A binder for this site on RutF, an NADH-FMN oxidoreductase from Bacillales, faces mixed chemistry. Positively charged arginines and lysines lie among aromatic rings and polar loops, and any polar group that the binder covers needs a partner to replace the water it loses.

Target sequence: MVKLENDVLDPRAFRNVVGNFSTGVTVITTKNEVGNPIGFTANSFTSLSLDPKLVLFNIDKNSSNYDVFMNTNYFAINVLASDQTGISKQFSTRGIDRFEGVAYFEDTSGSPILPETIAYLDCKVSTHYEGGDHIIVIGEVLSGEANPNKEPLIFFKGKYLNA

Starting minibinder, 67 residues: QELEFDSLEDVFFAFAESRAEAGDDNDADLEDEFEAYLEKYGPDLPDLFKGEDRESLFASYYFFNAQ

All structures and binding effects described here were computed, and none was measured. Each mutation was made on the best design so far.

## Design 1: position 61

Mutating binder Tyr61 to Glu made the modelled interaction much weaker. The tyrosine had hydrogen-bonded to target Arg94. Glutamate can pair with arginine, but this variant could not be placed reliably, suggesting that charge was no substitute for the ring's reach or bulk.

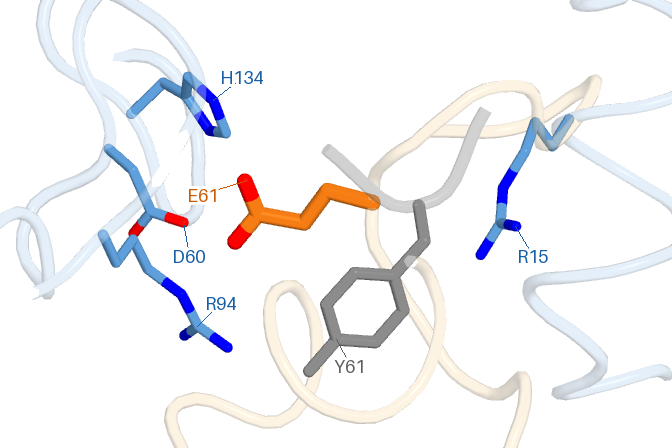
Binder Tyr61 to Glu, overlaid on the earlier pose, with the old side chain gray, the new one orange, and target Arg15, Asp60, Arg94 and His134 blue. Here and below, any dashes link polar atoms that lie close in one sampled model; the discussion ignores those that don't recur across predictions.

## Design 2: position 59

Changing binder Ala59 to Asn strengthened the modelled interaction, and the mutation was kept. Alanine had only grazed target Phe155 and Gly158, whereas asparagine lay against Gly158 and hydrogen-bonded to its backbone. Binder Ser60 also gained a bond to that backbone, while binder Ser56 stopped packing against target Lys159. Glycine leaves its backbone accessible, and the small, neutral amide probably fitted it well.

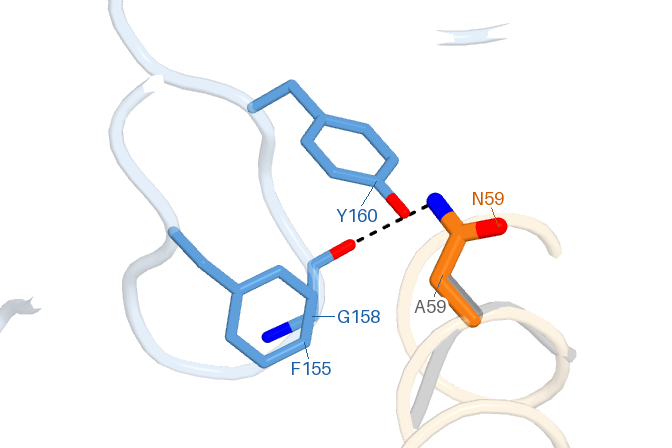
Binder Ala59 to Asn, with target Phe155, Gly158 and Tyr160.

## Design 3: position 31

With binder Glu31 to Phe, the modelled interaction became far weaker. Glutamate had formed a salt bridge with target Lys89, which an uncharged ring cannot do. That loss may explain why no dependable binding pose emerged.

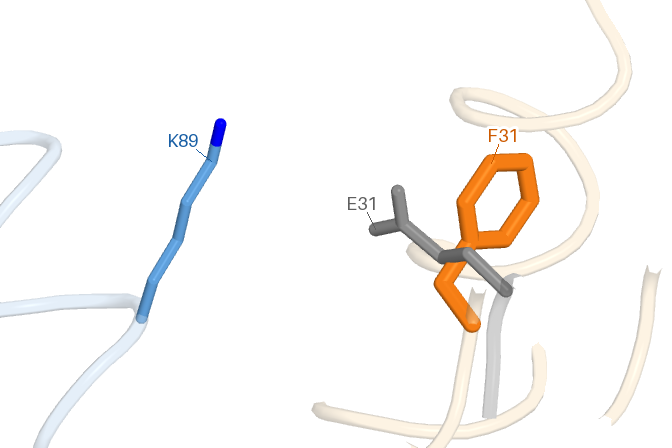
Binder Glu31 to Phe, with target Lys89.

## Design 4: position 63

Binder Phe63 to Ile gave a stronger modelled interaction and was carried forward. Isoleucine retained contact with target Thr41, Asn43 and Phe155, gave up Val25 and Ala42, and reached Tyr160. Binder Asn59 now also touched target Tyr160, and binder Gln67 gained hydrogen bonds to target Ser44. The smaller, branched side chain may have let its neighbours settle more favorably.

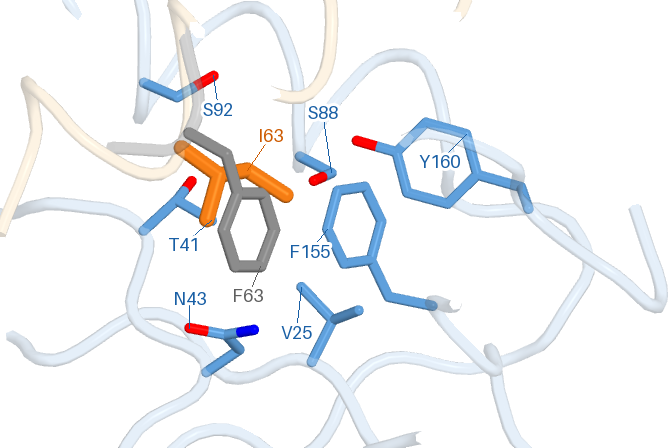
Binder Phe63 to Ile, with target residues including Thr41, Asn43, Phe155 and Tyr160.

## Design 5: position 28

After binder Ala28 to Tyr, the modelled interaction weakened sharply. The alanine sat in a loop, just brushing target Thr93, Arg94 and Ile96. The variant's placement was uncertain, perhaps because a large ring could not fit without disturbing that loop.

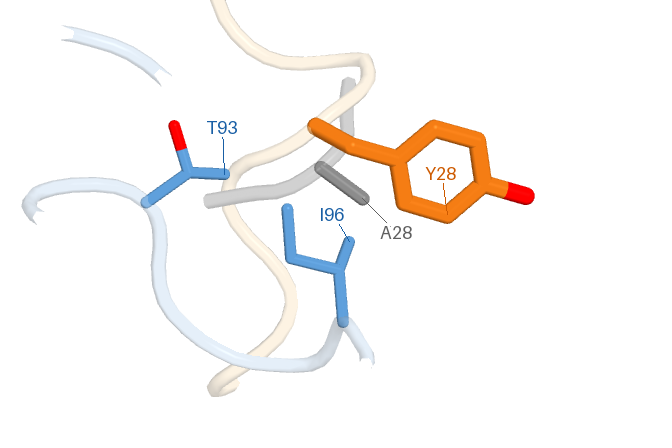
Binder Ala28 to Tyr, with target Thr93 and Ile96.

## Design 6: position 59

Binder Asn59 to Asp weakened the modelled interaction, so asparagine stayed. Aspartate still touched target Tyr160 but lost the packing and backbone hydrogen bond at Gly158, and binder Ser60 lost its bond there too. Though similar in shape, aspartate is charged and lacks the amide's hydrogen-bond donor, which probably suited this backbone less well.

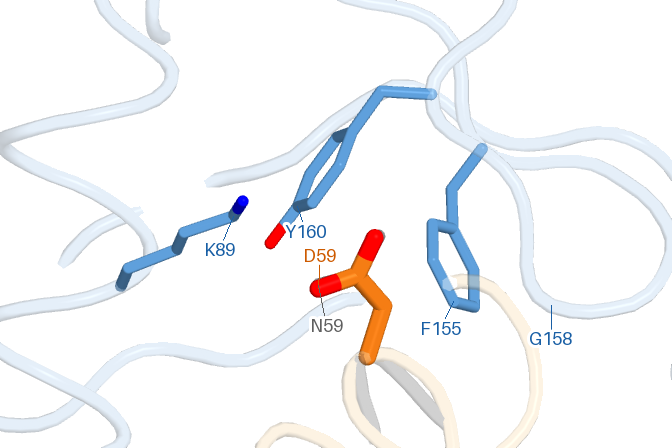
Binder Asn59 to Asp, with target Lys89, Phe155, Gly158 and Tyr160.

## Design 7: position 66

Mutating binder Ala66 to Gln left the modelled interaction far weaker. Alanine had rested against target Ser92 from the end of the fourth helix. No trustworthy complex was predicted with glutamine, so crowding by the longer side chain remained only a plausible cause.

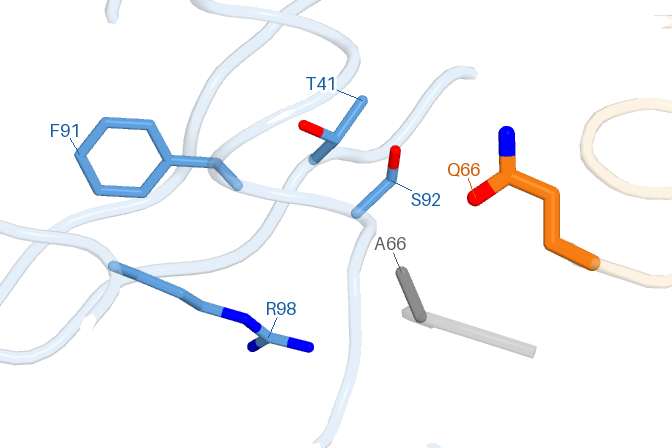
Binder Ala66 to Gln, overlaid on the earlier pose, with target Thr41, Phe91, Ser92 and Arg98.

## Design 8: position 62

Binder Tyr62 to Glu greatly weakened the modelled interaction. Tyrosine had lain against target Lys89 and Ser92, while glutamate kept only Ser92 and formed no salt bridge with the lysine. The broad ring probably offered a packing surface that glutamate could not match.

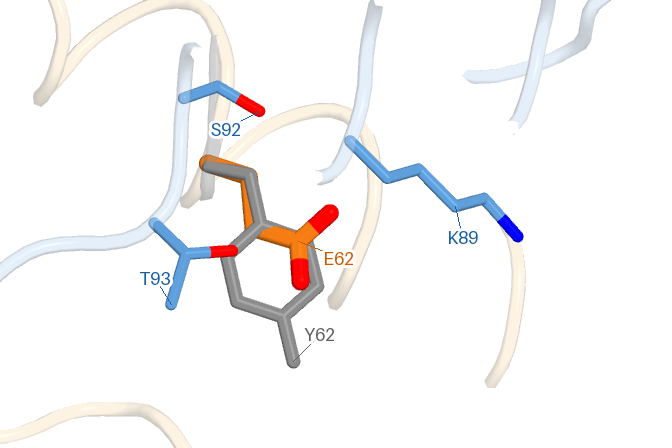
Binder Tyr62 to Glu, with target Lys89, Ser92 and Thr93.

## Design 9: position 56

With binder Ser56 to Asn, the modelled interaction was about the same, and serine was retained. In the best design so far, serine touched target Gly158 and hydrogen-bonded to Lys159. Asparagine touched both without that bond, suggesting that the bond was worth little or that packing made up for it.

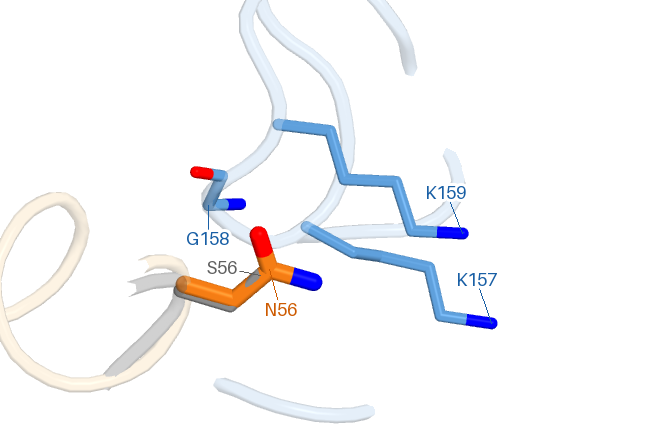
Binder Ser56 to Asn, with target Lys157, Gly158 and Lys159.

## Design 10: position 28

Changing binder Ala28 to Phe produced a much weaker modelled interaction. The ring packed against target Ile96, which alanine had only skimmed. Elsewhere, binder Ser56 and Asn59 gained contacts with target Lys157 and Phe155, respectively, but binder Glu9 lost its salt bridge to target Arg12 and binder Ser60 its bond to target Gly158. Together with the tyrosine result, this suggested that bulk here displaced the binder.

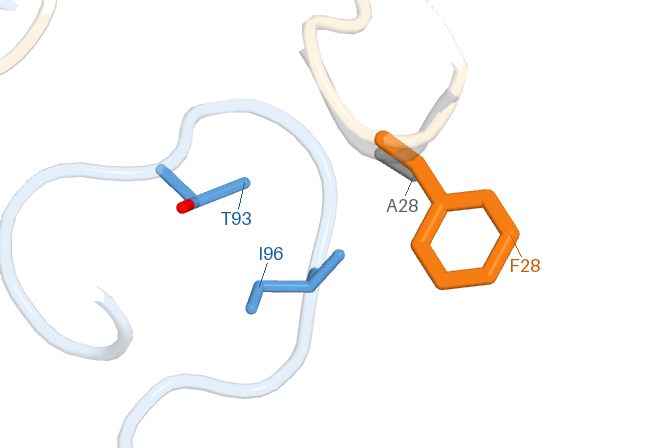
Binder Ala28 to Phe, with target Thr93 and Ile96.

## Design 11: position 56

Binder Ser56 to Glu left the modelled interaction essentially unchanged and was not adopted. Glutamate lay against target Gly158 and Lys159, with no salt bridge replacing serine's hydrogen bond to the lysine. The position appeared tolerant of different polar side chains.

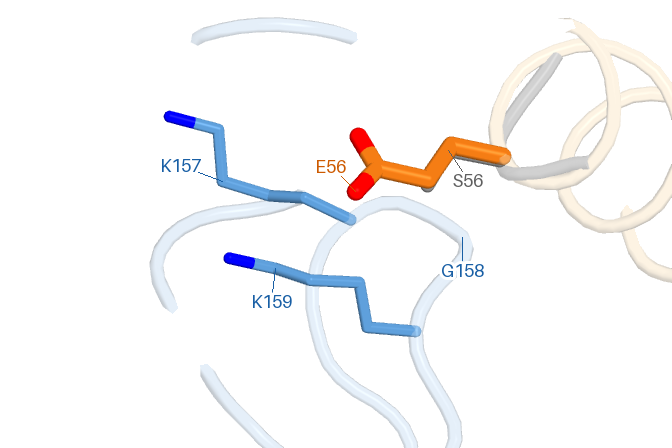
Binder Ser56 to Glu, with target Lys157, Gly158 and Lys159.

## Design 12: position 13

Following binder Phe13 to Ile, the modelled interaction was far weaker. The ring, on the first helix, had packed against target Arg12, which isoleucine scarcely reached. Despite new contacts with target Gly95 and Phe155, binder Ser60 lost its bond to target Gly158 and binder Asn65 its contact with target Arg94. A flat ring probably matched the arginine better than a branched chain did.

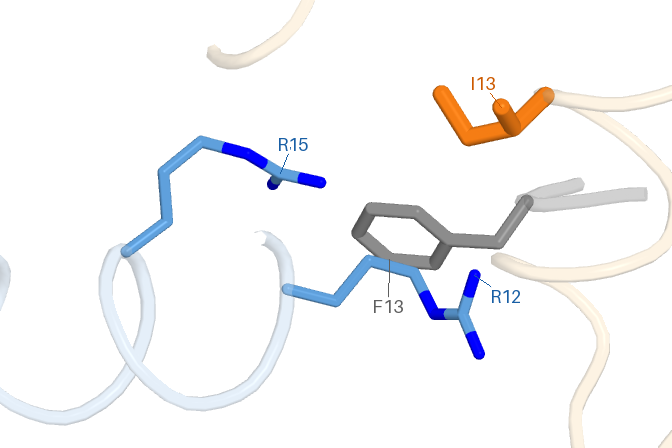
Binder Phe13 to Ile, with target Arg12 and Arg15.

## Design 13: position 60

Mutating binder Ser60 to Leu made the modelled interaction stronger, and this became the best design so far. Serine's hydrogen bond to the target Gly158 backbone gave way to packing against target Phe155, Lys157 and Gly158, while binder Ile63 lost touch with target Asn43. Covering the nonpolar parts of this loop apparently outweighed those losses.

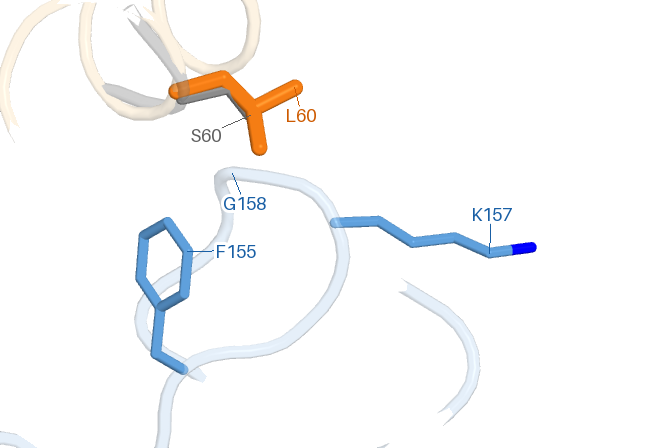
Binder Ser60 to Leu, with target Phe155, Lys157 and Gly158.

## Design 14: position 13

Binder Phe13 to Asp weakened the modelled interaction severely. Aspartate might have paired with target Arg12, where the ring had rested, but no reliable pose was found. As with isoleucine, the missing aromatic face was a likely cause.

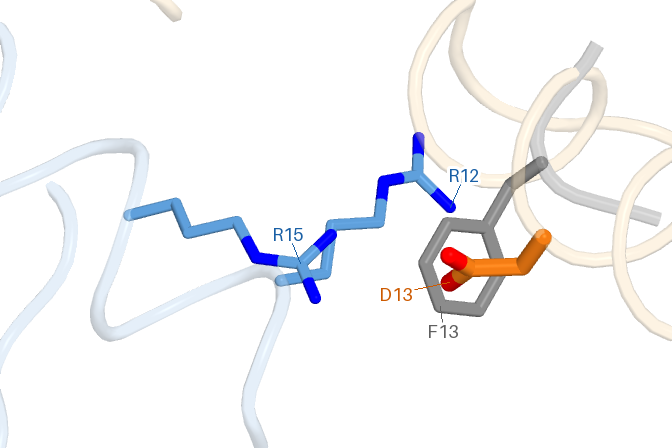
Binder Phe13 to Asp, overlaid on the earlier pose, with target Arg12 and Arg15.

## Design 15: position 62

With binder Tyr62 to Leu, the modelled interaction became much weaker. Tyrosine had covered target Lys89 and Ser92, and the variant could not be positioned with confidence. Since neither glutamate nor leucine could stand in, the ring's size and shape probably mattered more than hydrophobicity alone.

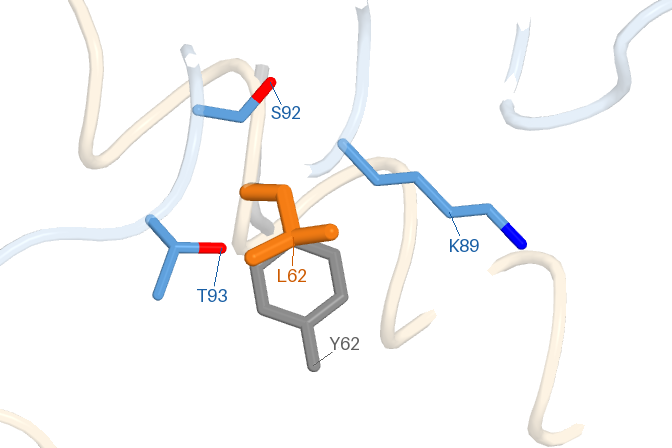
Binder Tyr62 to Leu, with target Lys89, Ser92 and Thr93.

## Design 16: position 65

Changing binder Asn65 to Arg gave a far weaker modelled interaction. Arginine kept asparagine's contact with target Arg94 and added a backbone hydrogen bond, but brought positive charges together. Target Arg94 lost its salt bridge with binder Asp27 and its hydrogen bond with binder Tyr61, pairing with binder Asp25 instead. Repulsion seemed to have upset the network around it.

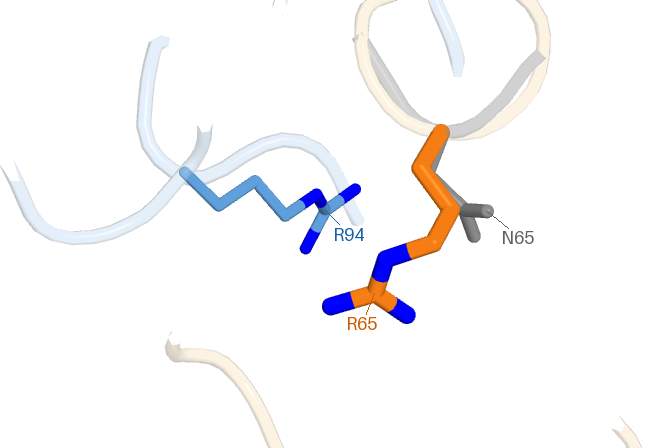
Binder Asn65 to Arg, with target Arg94.

## Design 17: position 59

After binder Asn59 to His, the modelled interaction was weaker. Histidine preserved the hydrogen bond to the target Gly158 backbone and the packing against Gly158 and Tyr160, and added Phe155. These contacts did not explain the decline.

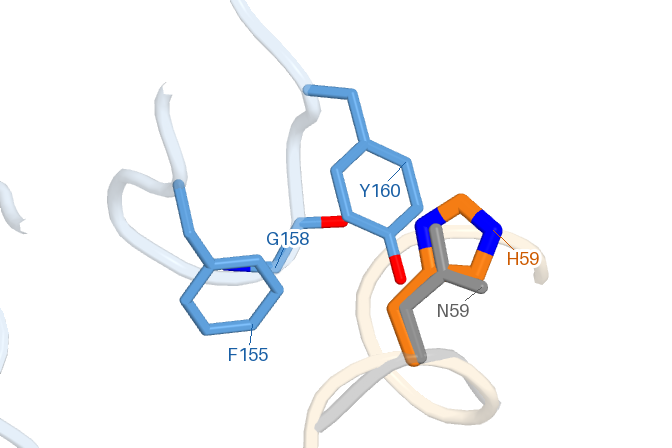
Binder Asn59 to His, with target Phe155, Gly158 and Tyr160.

## Design 18: position 67

Binder Gln67 to Tyr made the modelled interaction much weaker. The terminal glutamine had packed against target Phe40 and Ala42, hydrogen-bonded to target Asn43 and Ser44, and bonded through its backbone to target Asp60 and His134. The variant had no convincing pose, probably because a rigid ring could not fit this polar network.

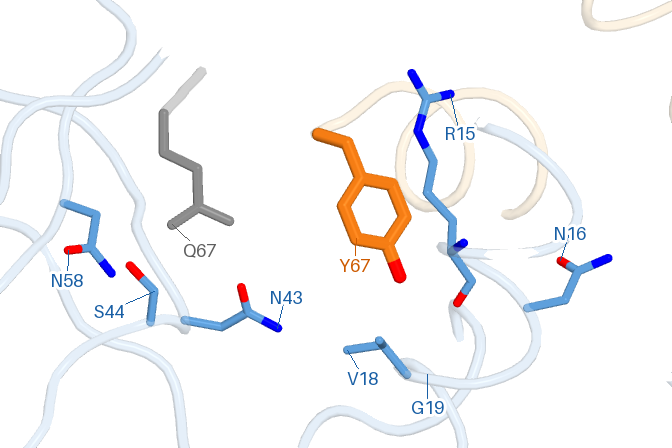
Binder Gln67 to Tyr, overlaid on the earlier pose, with target residues including Arg15, Asn16, Asn43, Ser44 and Asn58.

## The resulting design

The best design overall was Design 13, combining binder Ala59 to Asn, Phe63 to Ile and Ser60 to Leu. Its modelled interaction was far stronger than that of the starting design, and its interface was predicted with confidence.

Final sequence: QELEFDSLEDVFFAFAESRAEAGDDNDADLEDEFEAYLEKYGPDLPDLFKGEDRESLFNLYYIFNAQ

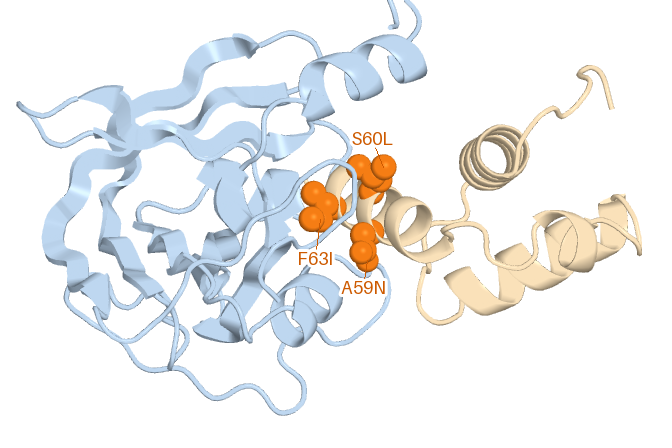
The whole final complex, with the target pale blue, the binder pale orange and the side chains that differ from the start as orange spheres.

## What the predictions favored

The binder's fourth helix carried much of the interface, and every gain arose there. Facing the target loop from Phe155 to Tyr160, the predictions favored asparagine at binder position 59, over alanine, aspartate or histidine, and aliphatic side chains at Leu60 and Ile63. Binder position 56 accepted each polar residue tried.

Around the target's positive charges, the predictions favored keeping both rings and acids: binder Phe13 against target Arg12, binder Tyr61 at target Arg94, and binder Tyr62 and Glu31 at target Lys89. They also favored small residues at binder positions 28 and 66 and a hydrogen-bonding glutamine at 67. The changes to avoid for predicted binding were acids in place of those rings, aliphatic residues at binder positions 13 or 62, a ring at 31, added bulk at 28, 66 or 67, and a positive charge at 65 beside target Arg94.